Scientist: The target is a CheW-like domain-containing protein.

Target sequence: MLTAESEQYIVSRLGGEKHAINIRDIDEIIKMEHITGVPNSKPFIKGVINLRGRIVPVISMCRRFGIPETPVKAQSRIIVVRYKQEAMGIIVDAVEKVTSFQEIESPLESHESDGAQYMDGIGQSSEGLISILNIERLFGEG

Starting minibinder: MITLDEAFEQLFEIRKEAKKYKIDPNSARGRLKRIAEKLYEQGDEDDAKLVESLAEALAKELKKLENQ

Computed backbone of the complex, before any changes:
Amino acid sequence: MLTAESEQYIVSRLGGEKHAINIRDIDEIIKMEHITGVPNSKPFIKGVINLRGRIVPVISMCRRFGIPETPVKAQSRIIVVRYKQEAMGIIVDAVEKVTSFQEIESPLESHESDGAQYMDGIGQSSEGLISILNIERLFGEG
Amino acid sequence: MITLDEAFEQLFEIRKEAKKYKIDPNSARGRLKRIAEKLYEQGDEDDAKLVESLAEALAKELKKLENQ
Repeated sequence: MLTAESEQYIVSRLGGEKHAINIRDIDEIIKMEHITGVPNSKPFIKGVINLRGRIVPVISMCRRFGIPETPVKAQSRIIVVRYKQEAMGIIVDAVEKVTSFQEIESPLESHESDGAQYMDGIGQSSEGLISILNIERLFGEG
Repeated sequence: MITLDEAFEQLFEIRKEAKKYKIDPNSARGRLKRIAEKLYEQGDEDDAKLVESLAEALAKELKKLENQ
């Protein structure tokens, strides 16, 4: 674990901004499907999906970050991420590319959004700075 | 007609197979690049470019596994 440039990241668009997820944390990327609502769930939980017999909760990252939701589009996808034995679906507006980063910076003071608490770091790319999600904190264990 | 979703399915299936068997990185790259070629033929240029980046990322991941 001496260089971050050996890690591969999926870059996706969410609410007009780009976010990166380490591909190691991803089980699969699937097209949108019907999400069954769950009564009395937390506001950022959209519901659940049946993923080949497994019930997987799906969250709205926009609600988690406190930003306006965007409508589901033809390019929208569910990224199924895993932390330990738990999985959850994350809705993204598009999957854009796979990349690695030459440098990853601390997220503490380079971001203006409240979403910084869910970031592992800031990756530098030719297109600018890309926030790297901390999957553990998305599960609410932070 | 081929879709971007078929590339995602192929990528993650190959990653699952790689946990059980040694997979030639060039062969895995080729499987995804053939999907990218079909996407180009369909005029889905942005999707094809994404799949090419998936192919290269998969090959890099598999090369690292060969060195472990």

Colleague: None of these binders has been made or assayed, so all structures and binding effects are predictions.

Scientist: Binder Ser27, in helix 2, has no stable contact with the target. What is the impact of p.Ser27Val on binding strength?

Colleague: Predicted binding is essentially unaffected. Valine makes no lasting contact either, which probably explains the tolerance. The starting design remains the incumbent, the best so far and the basis for the next variant.

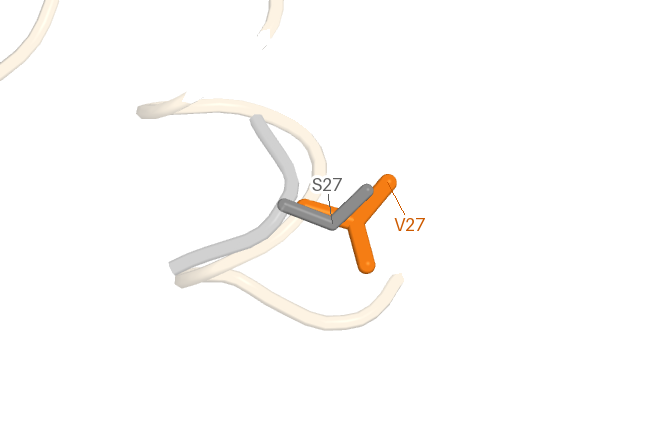
The p.Ser27Val site, with the old side chain gray and the new one orange; target residues, blue in close-ups, are too distant to appear. In every panel, a dashed line is a polar contact in that particular model; the text goes by what most predictions agree on, which may be fewer bonds.

Scientist: Binder Phe8, in helix 1, rests against target Ile29 and Val95. What's the verdict on p.Phe8Lys?

Colleague: Unfavorable, with weaker predicted binding. The variant cannot be placed reliably on the target. A charged lysine is probably a poor substitute for an aromatic ring against these hydrophobic residues, and Phe8 stays.

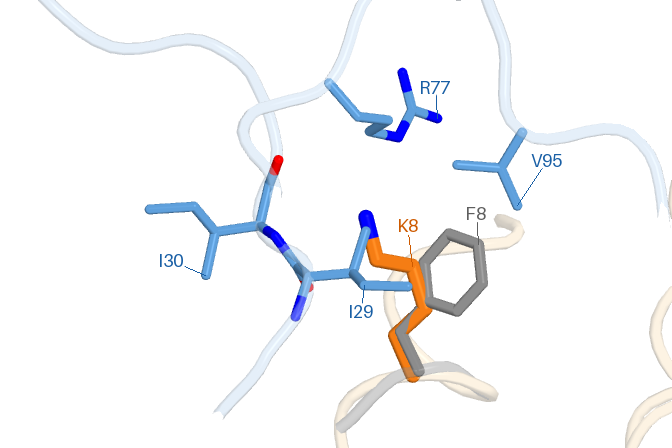
The p.Phe8Lys mutation overlaid on the incumbent's pose, with target Ile29, Ile30, Arg77 and Val95.

Scientist: Binder Arg15, in helix 1, touches target Ile23 and hydrogen-bonds to the backbone of Ile23 and Ile26. Binder Leu50, in helix 3, meets target Val95 and Lys97. What's the binding verdict on p.Arg15Pro + p.Leu50Val?

Colleague: Unfavorable: much weaker predicted binding, with no dependable arrangement of the complex. Proline cannot donate those hydrogen bonds and may distort the helix, while valine has less reach than leucine. Either could be responsible, and both are dropped.

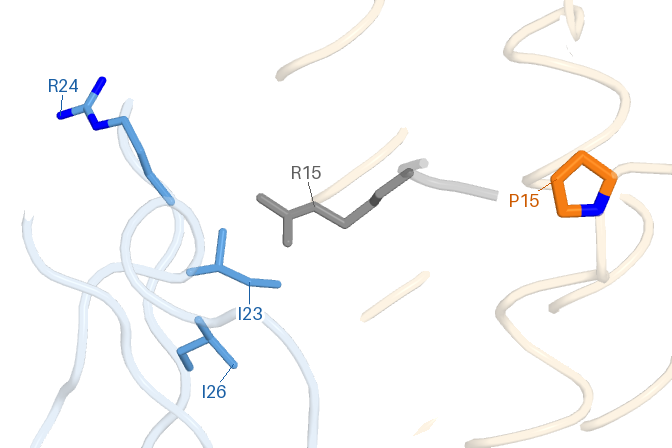
The p.Arg15Pro mutation overlaid on the incumbent's pose, with target Ile23, Arg24 and Ile26.

Scientist: Binder Phe8 covers target Ile29 and Val95, and binder Phe12, a helical turn away, lies along target Ile26, Asp27, Glu28 and Ile29. How would binding shift with p.Phe8Gly + p.Phe12Met?

Colleague: It is predicted to weaken greatly, so the incumbent stands. No clear binding mode emerges. Losing both rings probably removes much of the packing, and glycine may loosen the helix, but the mutations' effects cannot be separated.

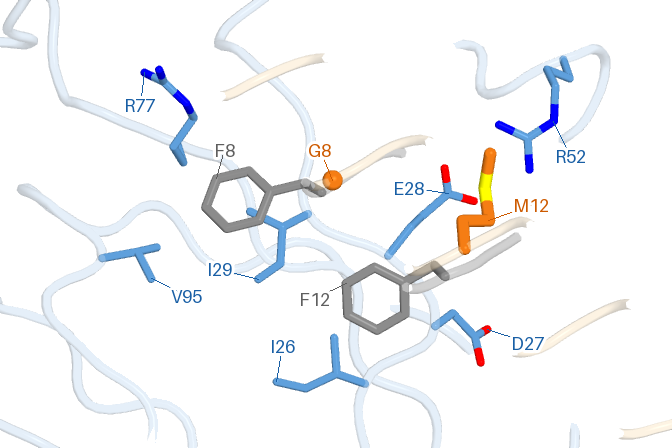
The p.Phe8Gly + p.Phe12Met variant overlaid on the incumbent's pose, with target Ile26 through Ile29, Arg52, Arg77 and Val95.

Scientist: Return to binder Arg15 and its bonds to the backbone of target Ile23 and Ile26. What impact does p.Arg15Glu have alone?

Colleague: Computed binding strength decreases sharply, and the binder's placement becomes uncertain. Glutamate cannot donate side-chain hydrogen bonds to backbone carbonyls, and nearby target Asp27 may repel it. The mutation is discarded.

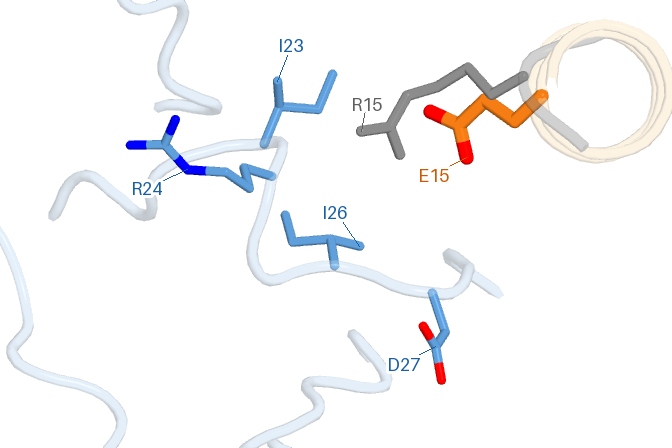
The p.Arg15Glu mutation overlaid on the incumbent's pose, with target Ile23, Arg24, Ile26 and Asp27.

Scientist: In binder helix 1, Leu4 only grazes target Arg77, while Phe12 spans target Ile26 through Ile29. What's the verdict on p.Leu4Asp + p.Phe12His?

Colleague: Unfavorable, with far weaker modelled binding and no trustworthy view of the contacts. The smaller, more polar histidine may cover that stretch poorly, though the aspartate could also contribute. Neither is kept.

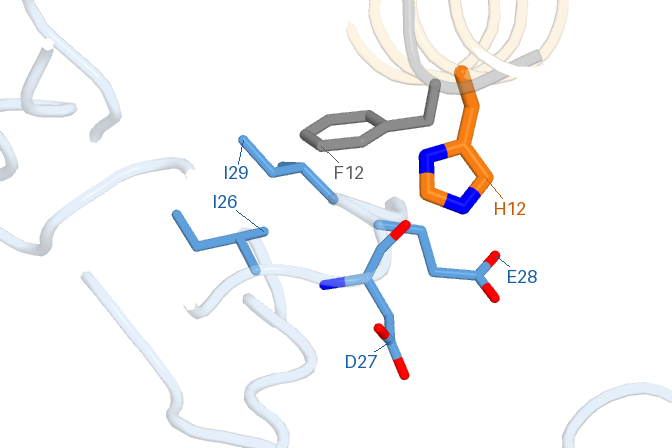
The p.Phe12His mutation overlaid on the incumbent's pose, with target Ile26, Asp27, Glu28 and Ile29.

Scientist: Binder Arg15 bonds to the target backbone, whereas binder Lys63, in helix 3, has no consistent target partner. What's the binding verdict on p.Arg15Lys + p.Lys63Ile?

Colleague: Favorable: stronger predicted binding, making this the incumbent. Binder Lys15 keeps the hydrogen bonds to target Ile23 and Ile26, plausibly because it too is a long, positive donor, while binder Ile63 makes no steady contact. Binder Leu11 and Glu61 now touch target Ile23, and binder Lys60 reaches target Gln8, although binder Ser53 loses its hydrogen bond to the backbone of target Val98. The interface may have resettled, but neither mutation can take sole credit.

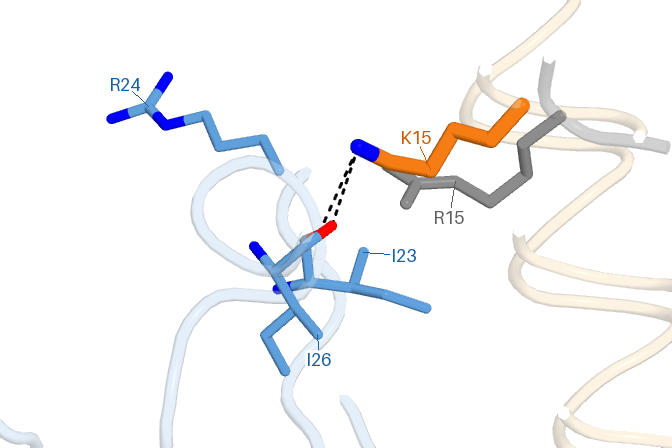
The p.Arg15Lys site, with target Ile23, Arg24 and Ile26.

Scientist: Binder Leu50 now sits against target Val95, Glu96 and Lys97. How would binding shift if the binder took on p.Leu50Ile?

Colleague: It is expected to weaken greatly, so leucine stays. The complex has no reliable geometry. Isoleucine is similarly hydrophobic but branches closer to the backbone, suggesting that shape matters against this target strand.

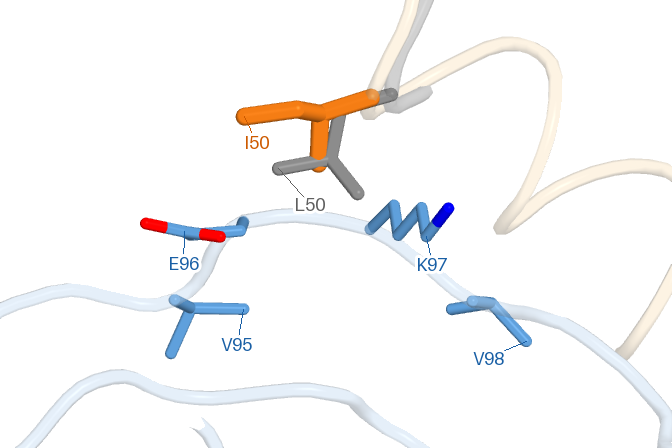
The p.Leu50Ile site, with target Val95, Glu96, Lys97 and Val98.

Scientist: Binder Lys60, in helix 3, leans on target Gln8. Identify the impact of p.Lys60Glu.

Colleague: Predicted binding strength decreases, and lysine is retained. Glutamate hardly reaches target Gln8. Target Ile23 also loses its contact with binder Leu11 and its hydrogen bond from binder Lys15. The shorter, oppositely charged side chain may shift the binder, at a cost that outweighs separating the like charges of binder Lys16 and target Arg52.

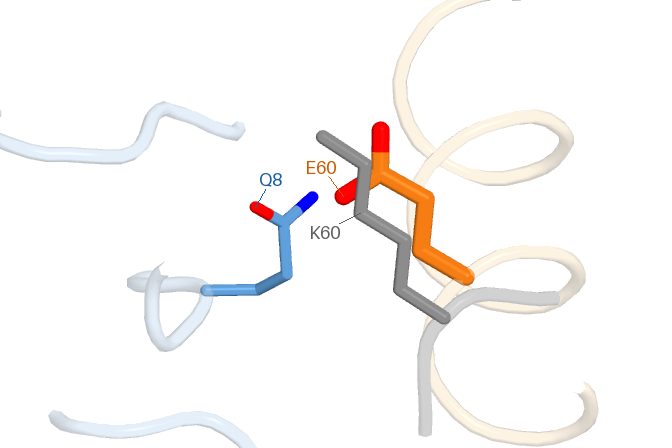
The p.Lys60Glu site, with target Gln8.

Scientist: Back at binder Leu50, beside target Val95, Glu96 and Lys97, what's the verdict on p.Leu50Tyr?

Colleague: Unfavorable, with much weaker computed binding. No convincing placement emerges, perhaps because tyrosine's bulky ring cannot fit where leucine does. The incumbent holds.

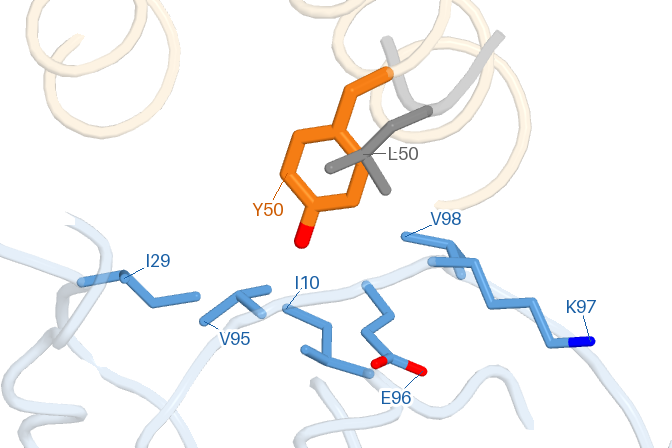
The p.Leu50Tyr site, with target Ile10, Ile29 and Val95 through Val98.

Scientist: Binder Phe12 currently contacts target Ile23 and Ile26 through Ile29, and binder Leu50 contacts target Val95 through Lys97. What's the binding verdict on p.Phe12Gly + p.Leu50Asp?

Colleague: Unfavorable: far weaker predicted binding, with the contacts left unresolved. Removing a ring from helix 1 and putting a charge into helix 3 probably disrupts hydrophobic packing on both, in unknown shares. The pair is rejected.

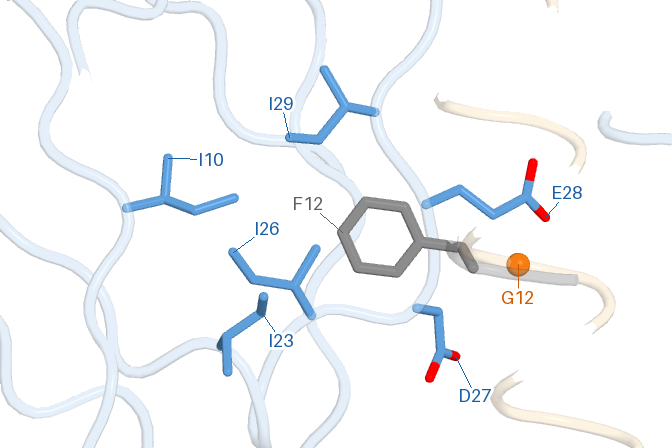
The p.Phe12Gly mutation overlaid on the incumbent's pose, with target Ile10, Ile23 and Ile26 through Ile29.

Scientist: Binder Glu61, in helix 3, touches target Ile23. How would binding shift with p.Glu61His?

Colleague: It is predicted to strengthen, and this variant becomes the incumbent. Histidine lies against target Arg24, binder Lys15 gains packing with target Ile23 and Arg24, and binder Ala57 meets target Val98. The ring may offer arginine a flat surface while removing a charge from beside a hydrophobic residue.

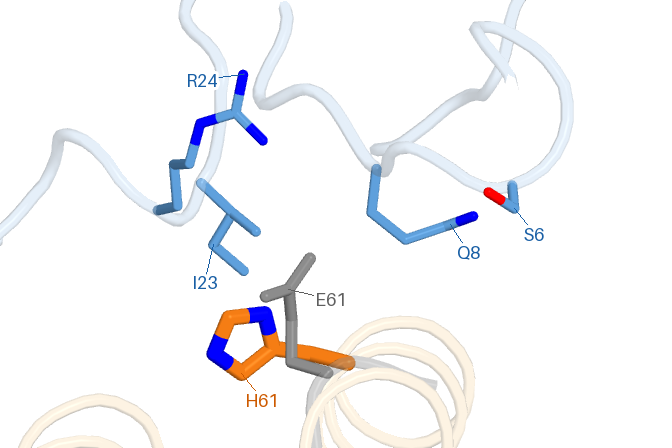
The p.Glu61His site, with target Ser6, Gln8, Ile23 and Arg24.

Scientist: Binder Lys49, in helix 3, makes no persistent target contact. What is the impact of p.Lys49Glu?

Colleague: Modelled binding strength decreases, so lysine stays. Glutamate finds no target partner either, and binder Lys15 loses its packing against target Ile23. The contacts do not explain how this charge reversal acts.

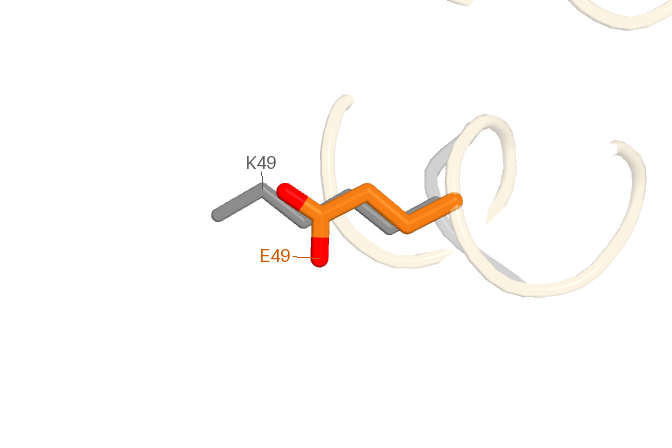
The p.Lys49Glu site, with no target residue near enough to show.

Scientist: In this incumbent, binder Leu50 touches target Val95 and Lys97. What's the verdict on p.Leu50Tyr with binder His61 present?

Colleague: Unfavorable, with predicted binding again far weaker and no well-defined complex. The histidine apparently cannot compensate for the likely mismatch in shape, and leucine is kept.

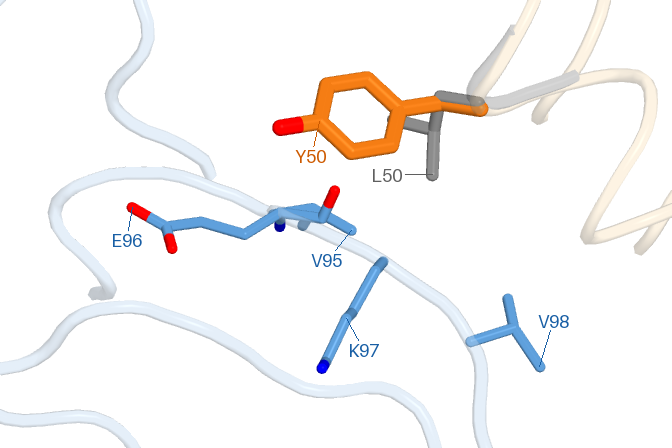
The p.Leu50Tyr mutation overlaid on the incumbent's pose, with target Val95 through Val98.

Scientist: Binder Ser53, in helix 3, nestles against target Val98. What's the binding verdict on p.Ser53Thr?

Colleague: Unfavorable: much weaker binding is expected. Threonine only brushes target Val98, although binder Lys64 gains contact with target Ser6. The added methyl group may prevent the helix from approaching closely, and serine stays.

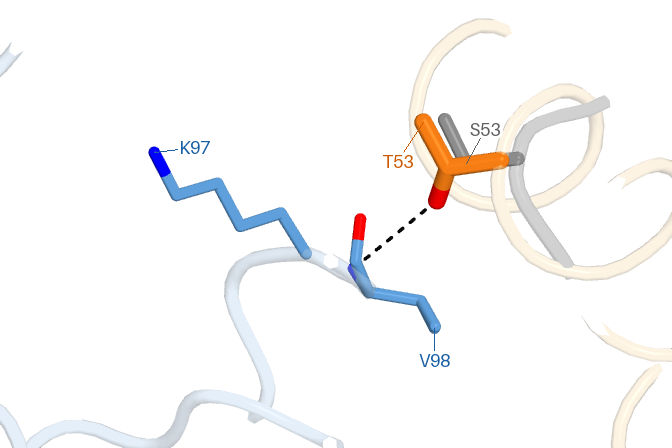
The p.Ser53Thr site, with target Lys97 and Val98.

Scientist: Binder Val51, also in helix 3, has no regular contact with the target. How would binding shift with p.Val51Ile?

Colleague: It is predicted to strengthen greatly, giving a new incumbent. Isoleucine itself still lacks a target partner. Binder Leu54 gains contact with target Ile10, while packing is lost between binder Lys15 and target Ile23 and Arg24, and between binder Ala57 and target Val98. The larger side chain might improve the binder's internal packing, but the contacts alone do not explain so large a gain.

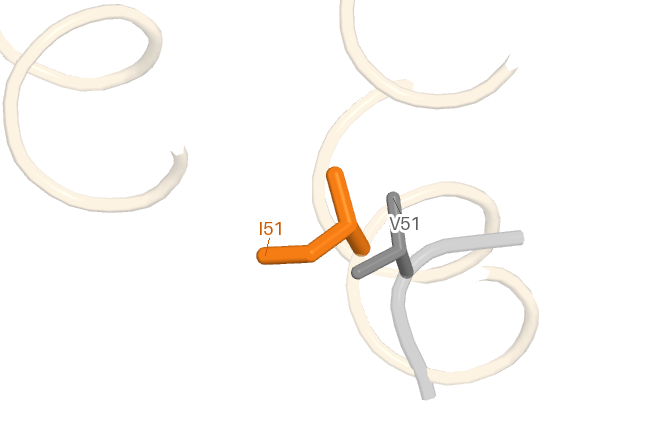
The p.Val51Ile site, with no target residue close enough to draw.

Scientist: Which design is best overall?

Colleague: The one carrying p.Arg15Lys + p.Val51Ile + p.Glu61His + p.Lys63Ile. It has a confidently modelled interface and is predicted to bind far better than the start.

Final sequence: MITLDEAFEQLFEIKKEAKKYKIDPNSARGRLKRIAEKLYEQGDEDDAKLIESLAEALAKHLIKLENQ

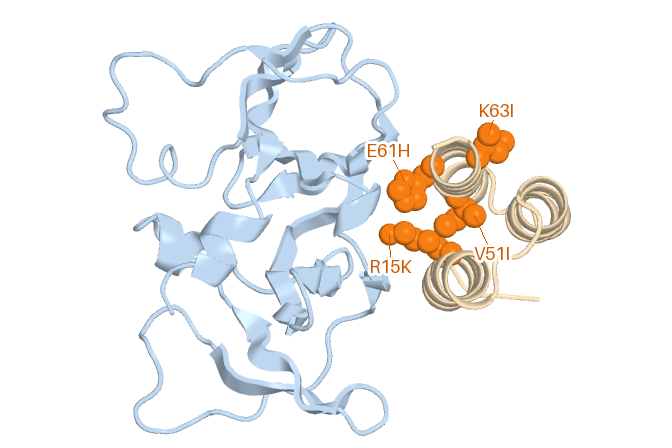
The whole final complex, with the target pale blue, the binder pale orange and side chains that differ from the start as orange spheres.

Scientist: What does this target want from a binder?

Colleague: On binder helix 1, the predictions favor phenylalanine at position 8, against target Ile29 and Val95, and at position 12, along target Ile26 through Ile29, though position 12 changes only in paired mutations. Position 15 suits a positive hydrogen-bond donor, lysine or arginine, facing the backbone of target Ile23 and Ile26. Binder Asp5, never varied, adds a salt bridge to target Arg77.

On binder helix 3, they favor leucine at 50 beside target Lys97, a small serine at 53 against target Val98, lysine at 60 by target Gln8 and histidine at 61 against target Arg24. Binder Leu54 covers target Ile10 and Val98, and binder Lys64 bonds with target Ser6 and Glu7, though neither is varied. Away from direct contact, isoleucine is preferred to valine at binder position 51.

The predictions argue against stripping the binder's interface rings, putting glutamate at positions 15, 49 or 60, or using tyrosine at 50. They also disfavor even conservative swaps that add a branch near the backbone at close contacts, namely isoleucine at 50 and threonine at 53.